# Substitutions in a minibinder against UPF0235 protein emb_1c0171

An arginine stood out at this binding site, projecting from a strand of the target and offering both a positive charge and a long stem to pack against. The target was UPF0235 protein emb_1c0171 from Actinomycetota, possibly one domain of it, and the binder was a helical minibinder of 89 residues.

Target sequence: MGVVFGVKVTPKARSNGCDGWSGAELAVRVTAAPDRGQANAAVCAVIADALGVPKSSVRVVRGHTSRHKLVEVDGVDEPDLERAFGPRPTPLL

Starting binder: SNGEMARLFRDLDELLGMVEEAMDQAARKVAEARGSEEKERRYRRLQLEFSELFGAILMILYGRREALTAAVLQSARVRYANLKRALDA

None of these binders was made or assayed, so all structures and binding effects are predictions. Each round was compared with the baseline, meaning the best design up to that point. Substitutions always refer to the binder.

## Round 1: A56Y

A56, on helix 2, lay against P91, L92 and L93 in the target's tail. As I read the prediction, A56Y was a loss for binding. The variant could not be placed reliably on the target, perhaps because the tail left too little room for a ring.

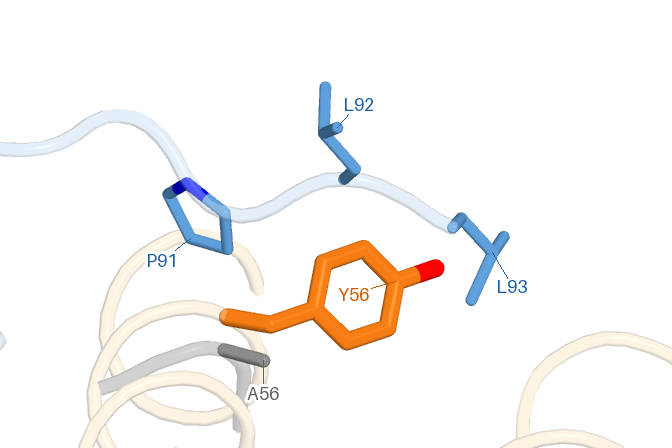
A56Y beside target P91, L92 and L93, with the old side chain gray, the new one orange and target residues blue. Only one of the repeated predictions is pictured each time, with dashes for its possible hydrogen bonds; the description keeps to bonds found in a majority of the models.

## Round 2: F54M

F54, on helix 2, only grazed target G6 and E25. With F54M introduced, predicted binding improved greatly, and the variant became the baseline. The methionine packed against target E25 and L70, suggesting that a flexible chain fitted where a rigid ring did not.

Contacts on helix 1 also changed. Binder E20 traded its hydrogen bond to target S66 for a salt bridge with target R62, and binder D24 switched its hydrogen bond from target H68 to S66.

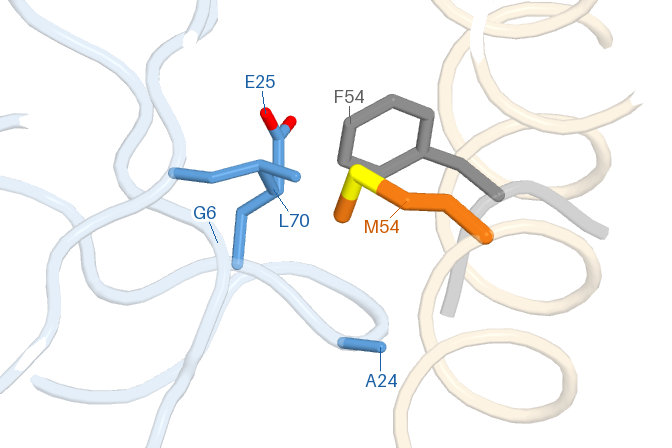
F54M with target G6, A24, E25 and L70.

## Round 3: L58R

L58, on helix 2, rested on target F5 and L70. Under L58R, the modelled interaction was strongly disfavoured. No dependable binding arrangement emerged. The likely difficulty was placing a charge, which prefers to stay hydrated, against a hydrophobic patch.

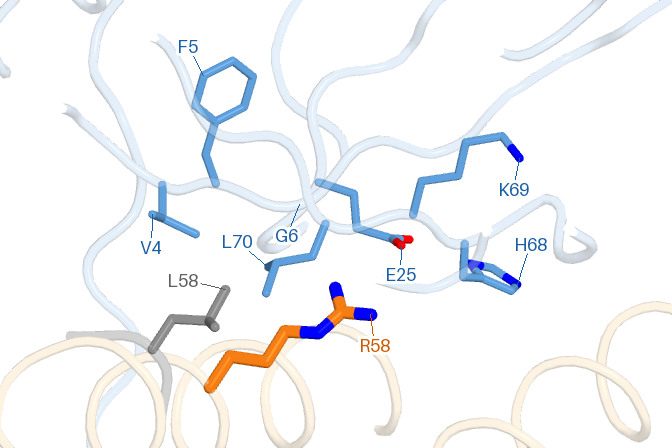
L58R among target residues including V4, F5 and L70.

## Round 4: S51A

S51, on helix 2, hydrogen-bonded to the backbone of target A24 and packed against target E25. The computed verdict on S51A was sharply reduced binding. The binder's placement became uncertain. Since alanine is serine without its hydroxyl, the hydrogen bond was probably an important anchor.

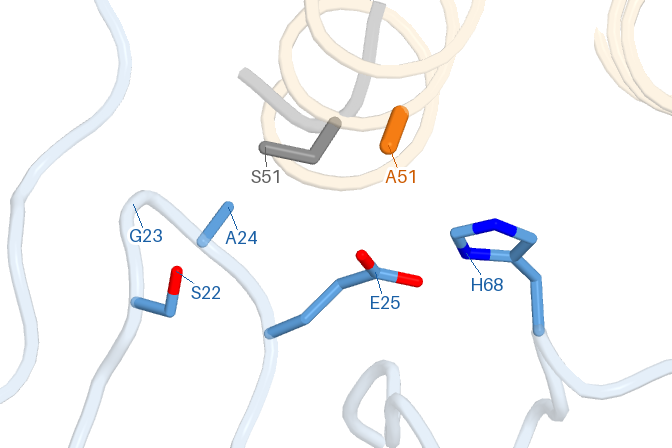
S51A beside target S22, G23, A24 and E25.

## Round 5: E20R/S51R

E20, on helix 1, formed a salt bridge with target R62, while S51 held the backbone of target A24. When E20R/S51R was tried, binding dropped steeply in the model. There was no trustworthy complex to inspect. Repulsion from target R62 and loss of the serine anchor were both plausible, but their effects could not be separated.

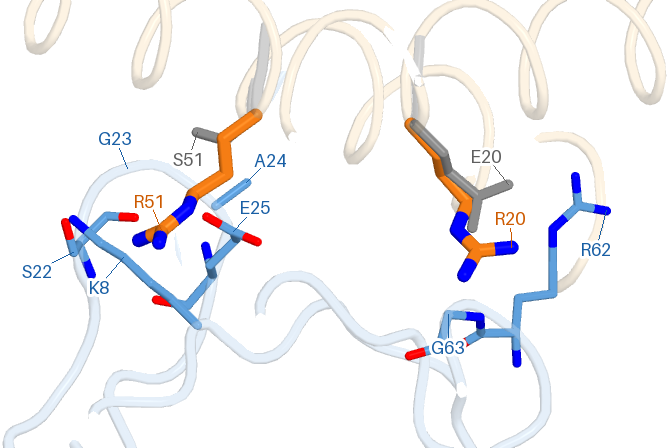
E20R/S51R laid onto the earlier design's pose, near target K8, A24, E25 and R62.

## Round 6: A31E/L58V

A31, on helix 1, had no lasting contact with the target, and L58 lay on target F5 and L70. For A31E/L58V, the predicted outcome was a large gain of affinity, and both substitutions entered the baseline.

E31 formed a salt bridge with target R67, and V58 packed against target V4 and L70. Binder M54 also reached target G6, and binder M59 reached target R88. The new charge pair, a better fit of the smaller hydrophobic side chain, or both could have been responsible.

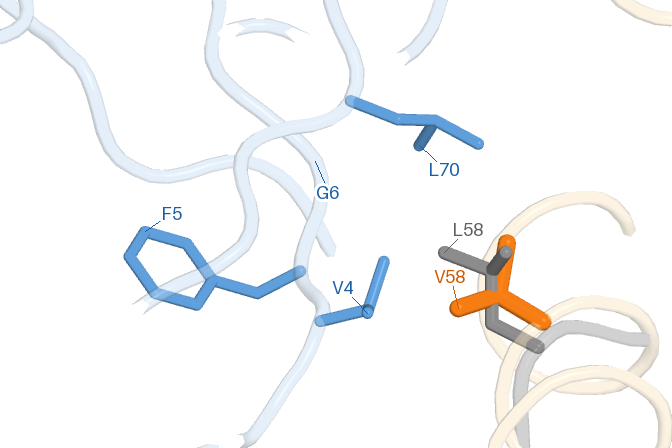
L58V with target V4, F5, G6 and L70.

## Round 7: Y62L

The binder's Y62, on helix 2, leaned on target V4. To my eye, the prediction made Y62L a heavy loss for binding. The variant found no convincing position on the target. Leucine is hydrophobic too, so the reach or flat shape of the ring probably mattered.

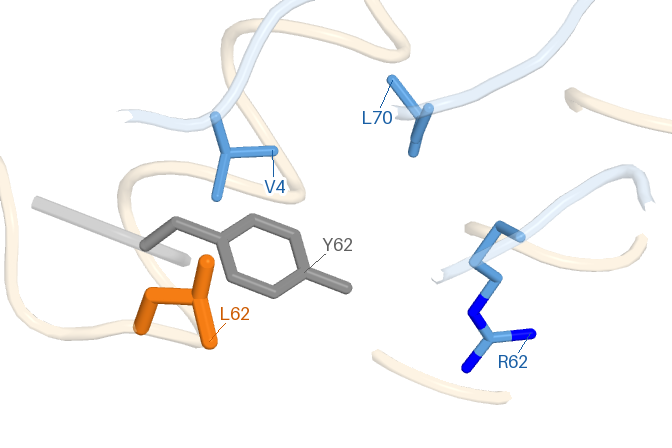
Y62L near target V4, R62 and L70.

## Round 8: E20W

E20 paired its negative charge with target R62. Once E20W was introduced, predicted binding weakened. The tryptophan spread across target R62, G63, H68, K69 and L70, but could not form the salt bridge. The links from binder D24 to target S66 and from binder E31 to target R67 also disappeared. Broader packing apparently did not repay the lost polar interactions.

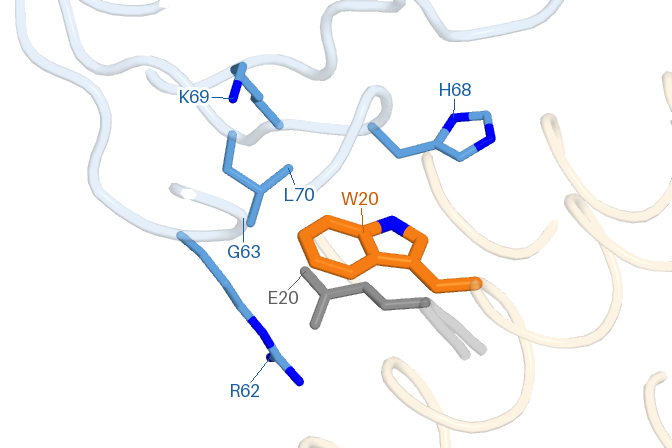
E20W with target R62, G63, H68, K69 and L70.

## Round 9: E31Y

E31 made a salt bridge with target R67. Under E31Y, the computed interaction was disfavoured. The tyrosine found no stable partner, and binder M54 and M59 lost some of their packing. This suggested that the glutamate was useful, although comparing it with tyrosine could not establish its share of the gain in round 6.

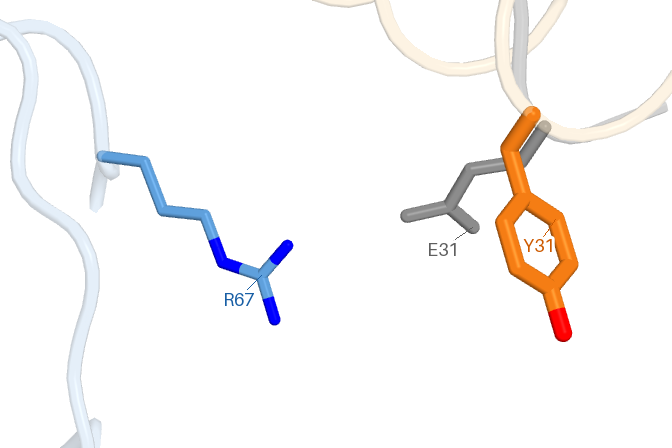
E31Y beside target R67.

## Round 10: D13W/Y62F

D13, on helix 1, formed a salt bridge with target R62, and binder Y62 touched target V4. The predicted verdict on D13W/Y62F was essentially unchanged binding, so the baseline stayed. W13 packed against the arginine, and F62 kept the valine contact. Unless opposing effects cancelled, neither the charge of D13 nor the tyrosine hydroxyl was essential.

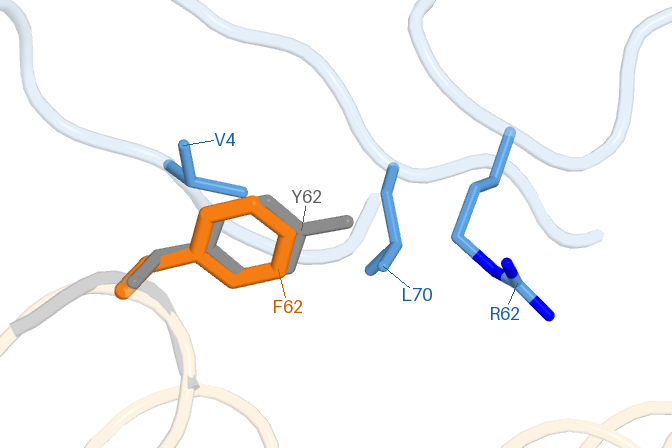
Y62F with target V4, R62 and L70.

## Round 11: D24E/M54Y

D24 hydrogen-bonded to target S66, while M54 sat against target G6, A24 and E25. With D24E/M54Y, modelled binding fell sharply.

E24 kept the hydrogen bond and added packing on target H68, but Y54 exchanged the methionine's partners for target L70. The salt bridges of binder E20 and E31 were lost. Given round 2, the return of a ring at position 54 was the likelier cause.

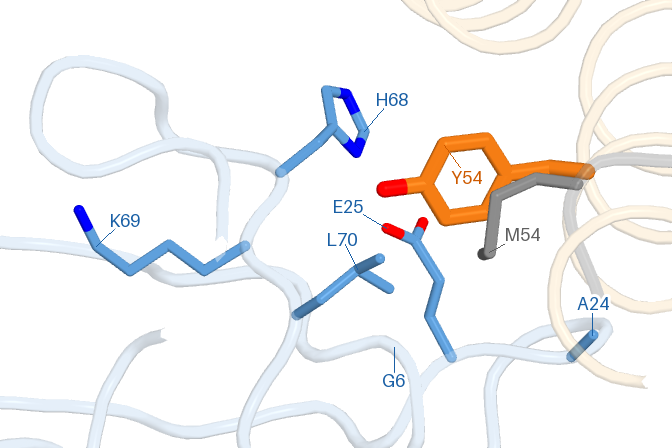
M54Y among target residues including G6, A24, E25 and L70.

## Round 12: A27D

A27, on helix 1, made only glancing contact with target H68. The predicted outcome for A27D was a gain of affinity, and it joined the baseline.

The aspartate formed a salt bridge with target K8 and both hydrogen-bonded to and packed against target H68. Binder D13 regained a backbone hydrogen bond with target R62, while binder S51 stopped packing on target E25. A short acidic side chain seemed well suited to polar groups that alanine had left unused.

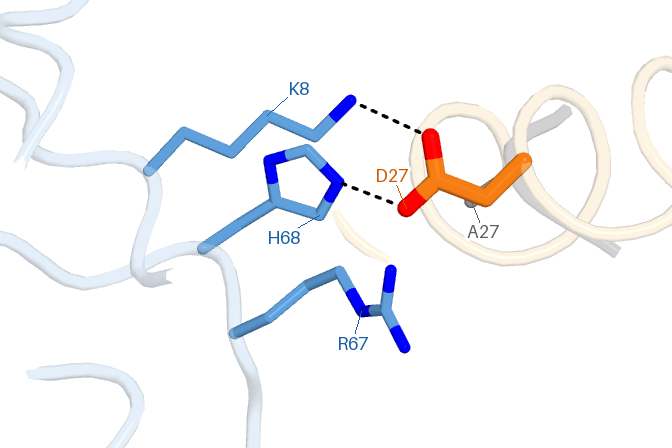
A27D with target K8, R67 and H68.

## Round 13: S51R/G55V

S51 bonded to the backbone of target A24, and G55, a turn along helix 2, just brushed target A24 and P91. As I saw it, S51R/G55V was a large predicted loss for binding.

R51 made a salt bridge with target E25, but lacked the backbone bond and lay near the like charge of target K8. V55 packed against target A24 and P91, while binder M54 and A56 lost their respective contacts there. The missing anchor, repulsion and crowding may each have contributed.

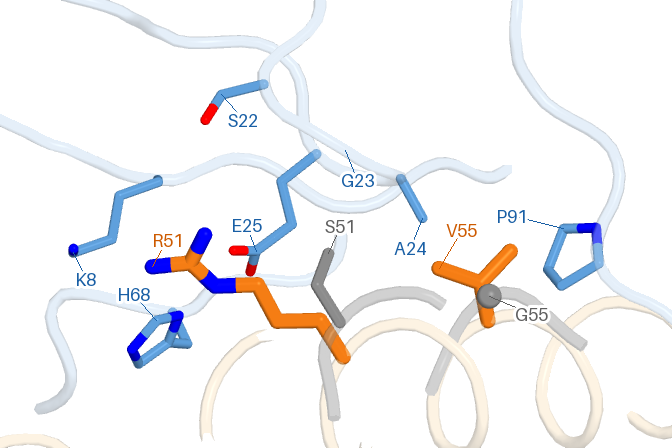
S51R/G55V near target K8, A24, E25 and P91.

## Round 14: M23K/Y62D

M23, on helix 1, lay against target E25 and H68, and Y62 covered target V4 and L70. With M23K/Y62D in the binder, binding was predicted to weaken greatly.

The binder shifted on the target. K23 formed a salt bridge with target E25 and hydrogen-bonded to target S22, while binder D62 paired with target R62. Binder L16 and E20 no longer packed on that arginine. New charge pairs probably could not replace the lost packing, consistent with the need for a ring suggested by round 7.

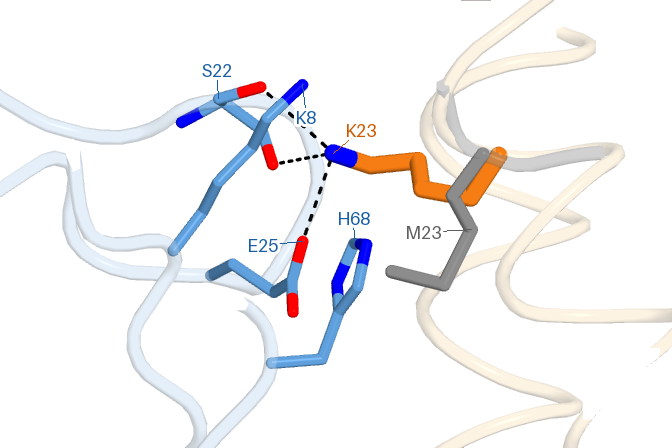
M23K, with the old binder laid onto the new pose, near target K8, S22, E25 and H68.

## Round 15: M5K/M54Y

M5, on helix 1, had no persistent target contact, whereas M54 touched target A24 and E25. The modelled verdict on M5K/M54Y was reduced binding. K5 likewise found no partner, and Y54 again settled on target L70, while binder V58 lost contact with target V4. The ring was the stronger suspect, though an indirect effect of M5K remained possible.

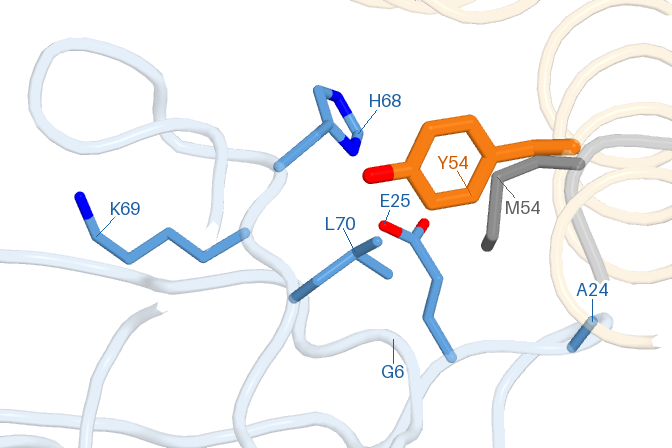
M54Y with target A24, E25, L70 and nearby residues.

## Round 16: D13E/D24E

D13 held target R62 through a salt bridge and a backbone hydrogen bond, and D24 bonded to target S66. When D13E/D24E was tried, computed binding held about steady, and the baseline was retained.

E13 kept the salt bridge, and E24 kept its hydrogen bond while also touching target H68. Both positions appeared to tolerate a longer acid, which pointed further toward M54Y as the problem in round 11.

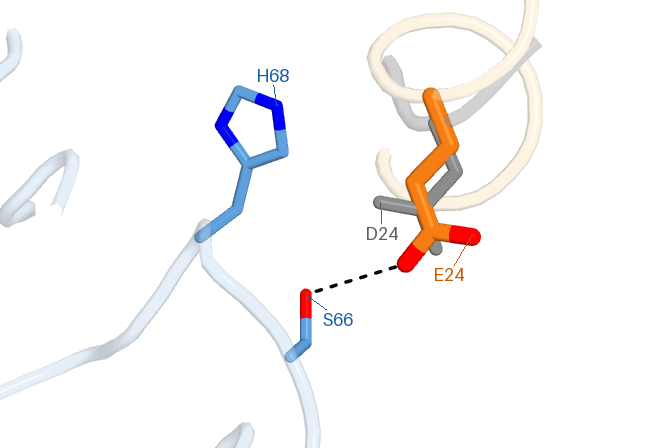
D24E beside target S66 and H68.

## Round 17: L48R/Y62F

L48, on helix 2, skimmed target S22 and G23, while Y62 packed against target V4 and L70. For L48R/Y62F, the prediction was little change in affinity, and neither substitution was kept. R48 remained at the margin near target G23, and F62 preserved the tyrosine's packing. Again the ring seemed to matter more than its hydroxyl.

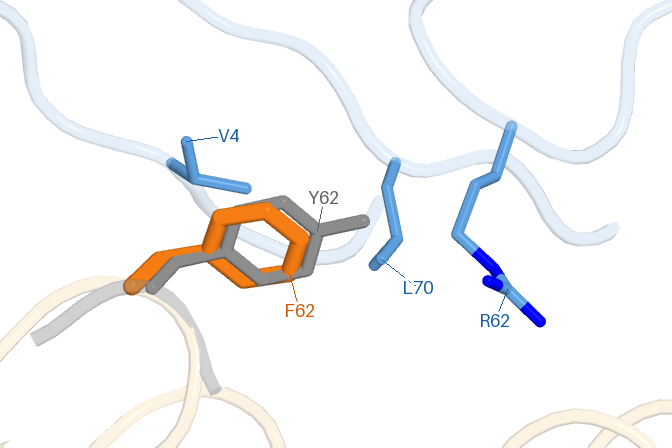
Y62F beside target V4, R62 and L70.

## Round 18: M54Y/A56E

M54 contacted target A24 and E25, and A56 nestled against target P91, L92 and L93. On my reading, M54Y/A56E was a major loss for predicted binding.

Y54 packed on target E25 and L70. E56 kept the tail contacts and added a hydrogen bond to the backbone of target L92. However, binder V58 lost target V4, and binder V72 lost target L93. Either larger side chain may have disturbed the surrounding fit.

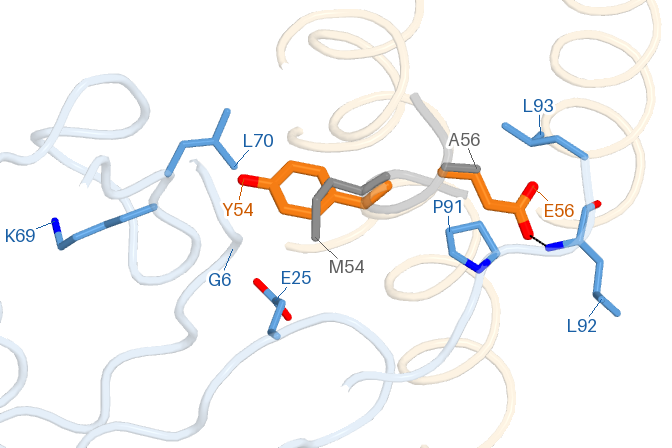
M54Y/A56E near target E25, L70, P91, L92 and L93.

## Round 19: A76G/R79K

On helix 3, A76 touched target L93, and R79 hydrogen-bonded to the backbone of target L92. Under A76G/R79K, the modelled interaction was largely unaffected, and the baseline stood. G76 scarcely reached target L93, but K79 kept the hydrogen bond and, along with binder I57, packed on that leucine. These contacts may have offset the missing methyl group.

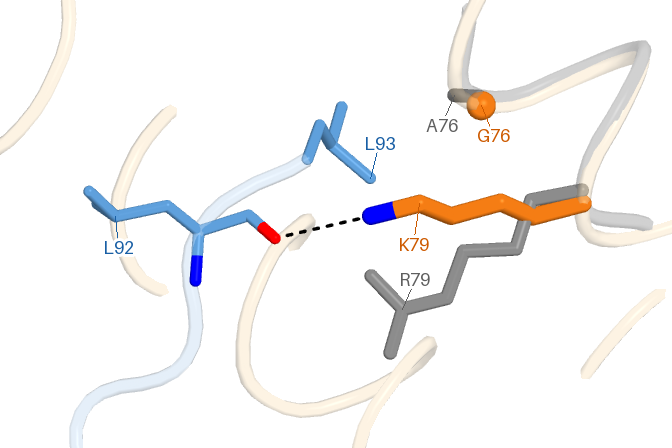
A76G/R79K with target L92 and L93.

## The final design: A27D/A31E/F54M/L58V

The best design was the baseline set in round 12. It was predicted to bind far better than the start, with a confidently modelled interface.

Final binder: SNGEMARLFRDLDELLGMVEEAMDQADRKVEEARGSEEKERRYRRLQLEFSELMGAIVMILYGRREALTAAVLQSARVRYANLKRALDA

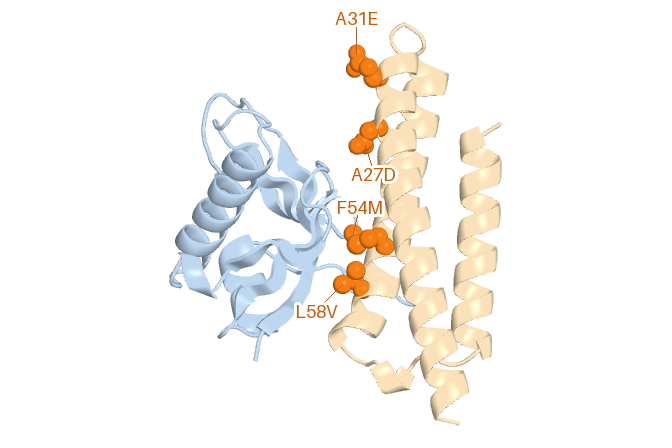
The final complex, with the target pale blue, the binder pale orange and the side chains that differ from the start shown as orange spheres.

## What this target wanted from a binder

On helix 1, the predictions favoured acidic side chains facing the target's basic and polar groups, particularly E20 at target R62 and D27 at target K8 and H68. E31 was preferred to tyrosine, although its salt bridge with target R67 was not among the final design's contacts. Binder positions 13 and 24 were more forgiving.

On helix 2, they favoured a close fit: serine at 51 for the backbone of target A24, flexible methionine at 54, and small alanine at 56 against the target's tail. Target V4 and L70 were best met by a nonpolar residue such as valine at 58 and an aromatic ring at 62. Helix 3 added contacts with target L92 and L93 and tolerated modest change.

The predictions argued against rings at binder positions 54 and 56, arginine at 58, and giving up the acid at 20, the serine at 51 or the ring at 62. Several variants made new contacts yet were predicted to bind less well, so any added contact had to be weighed against those it displaced.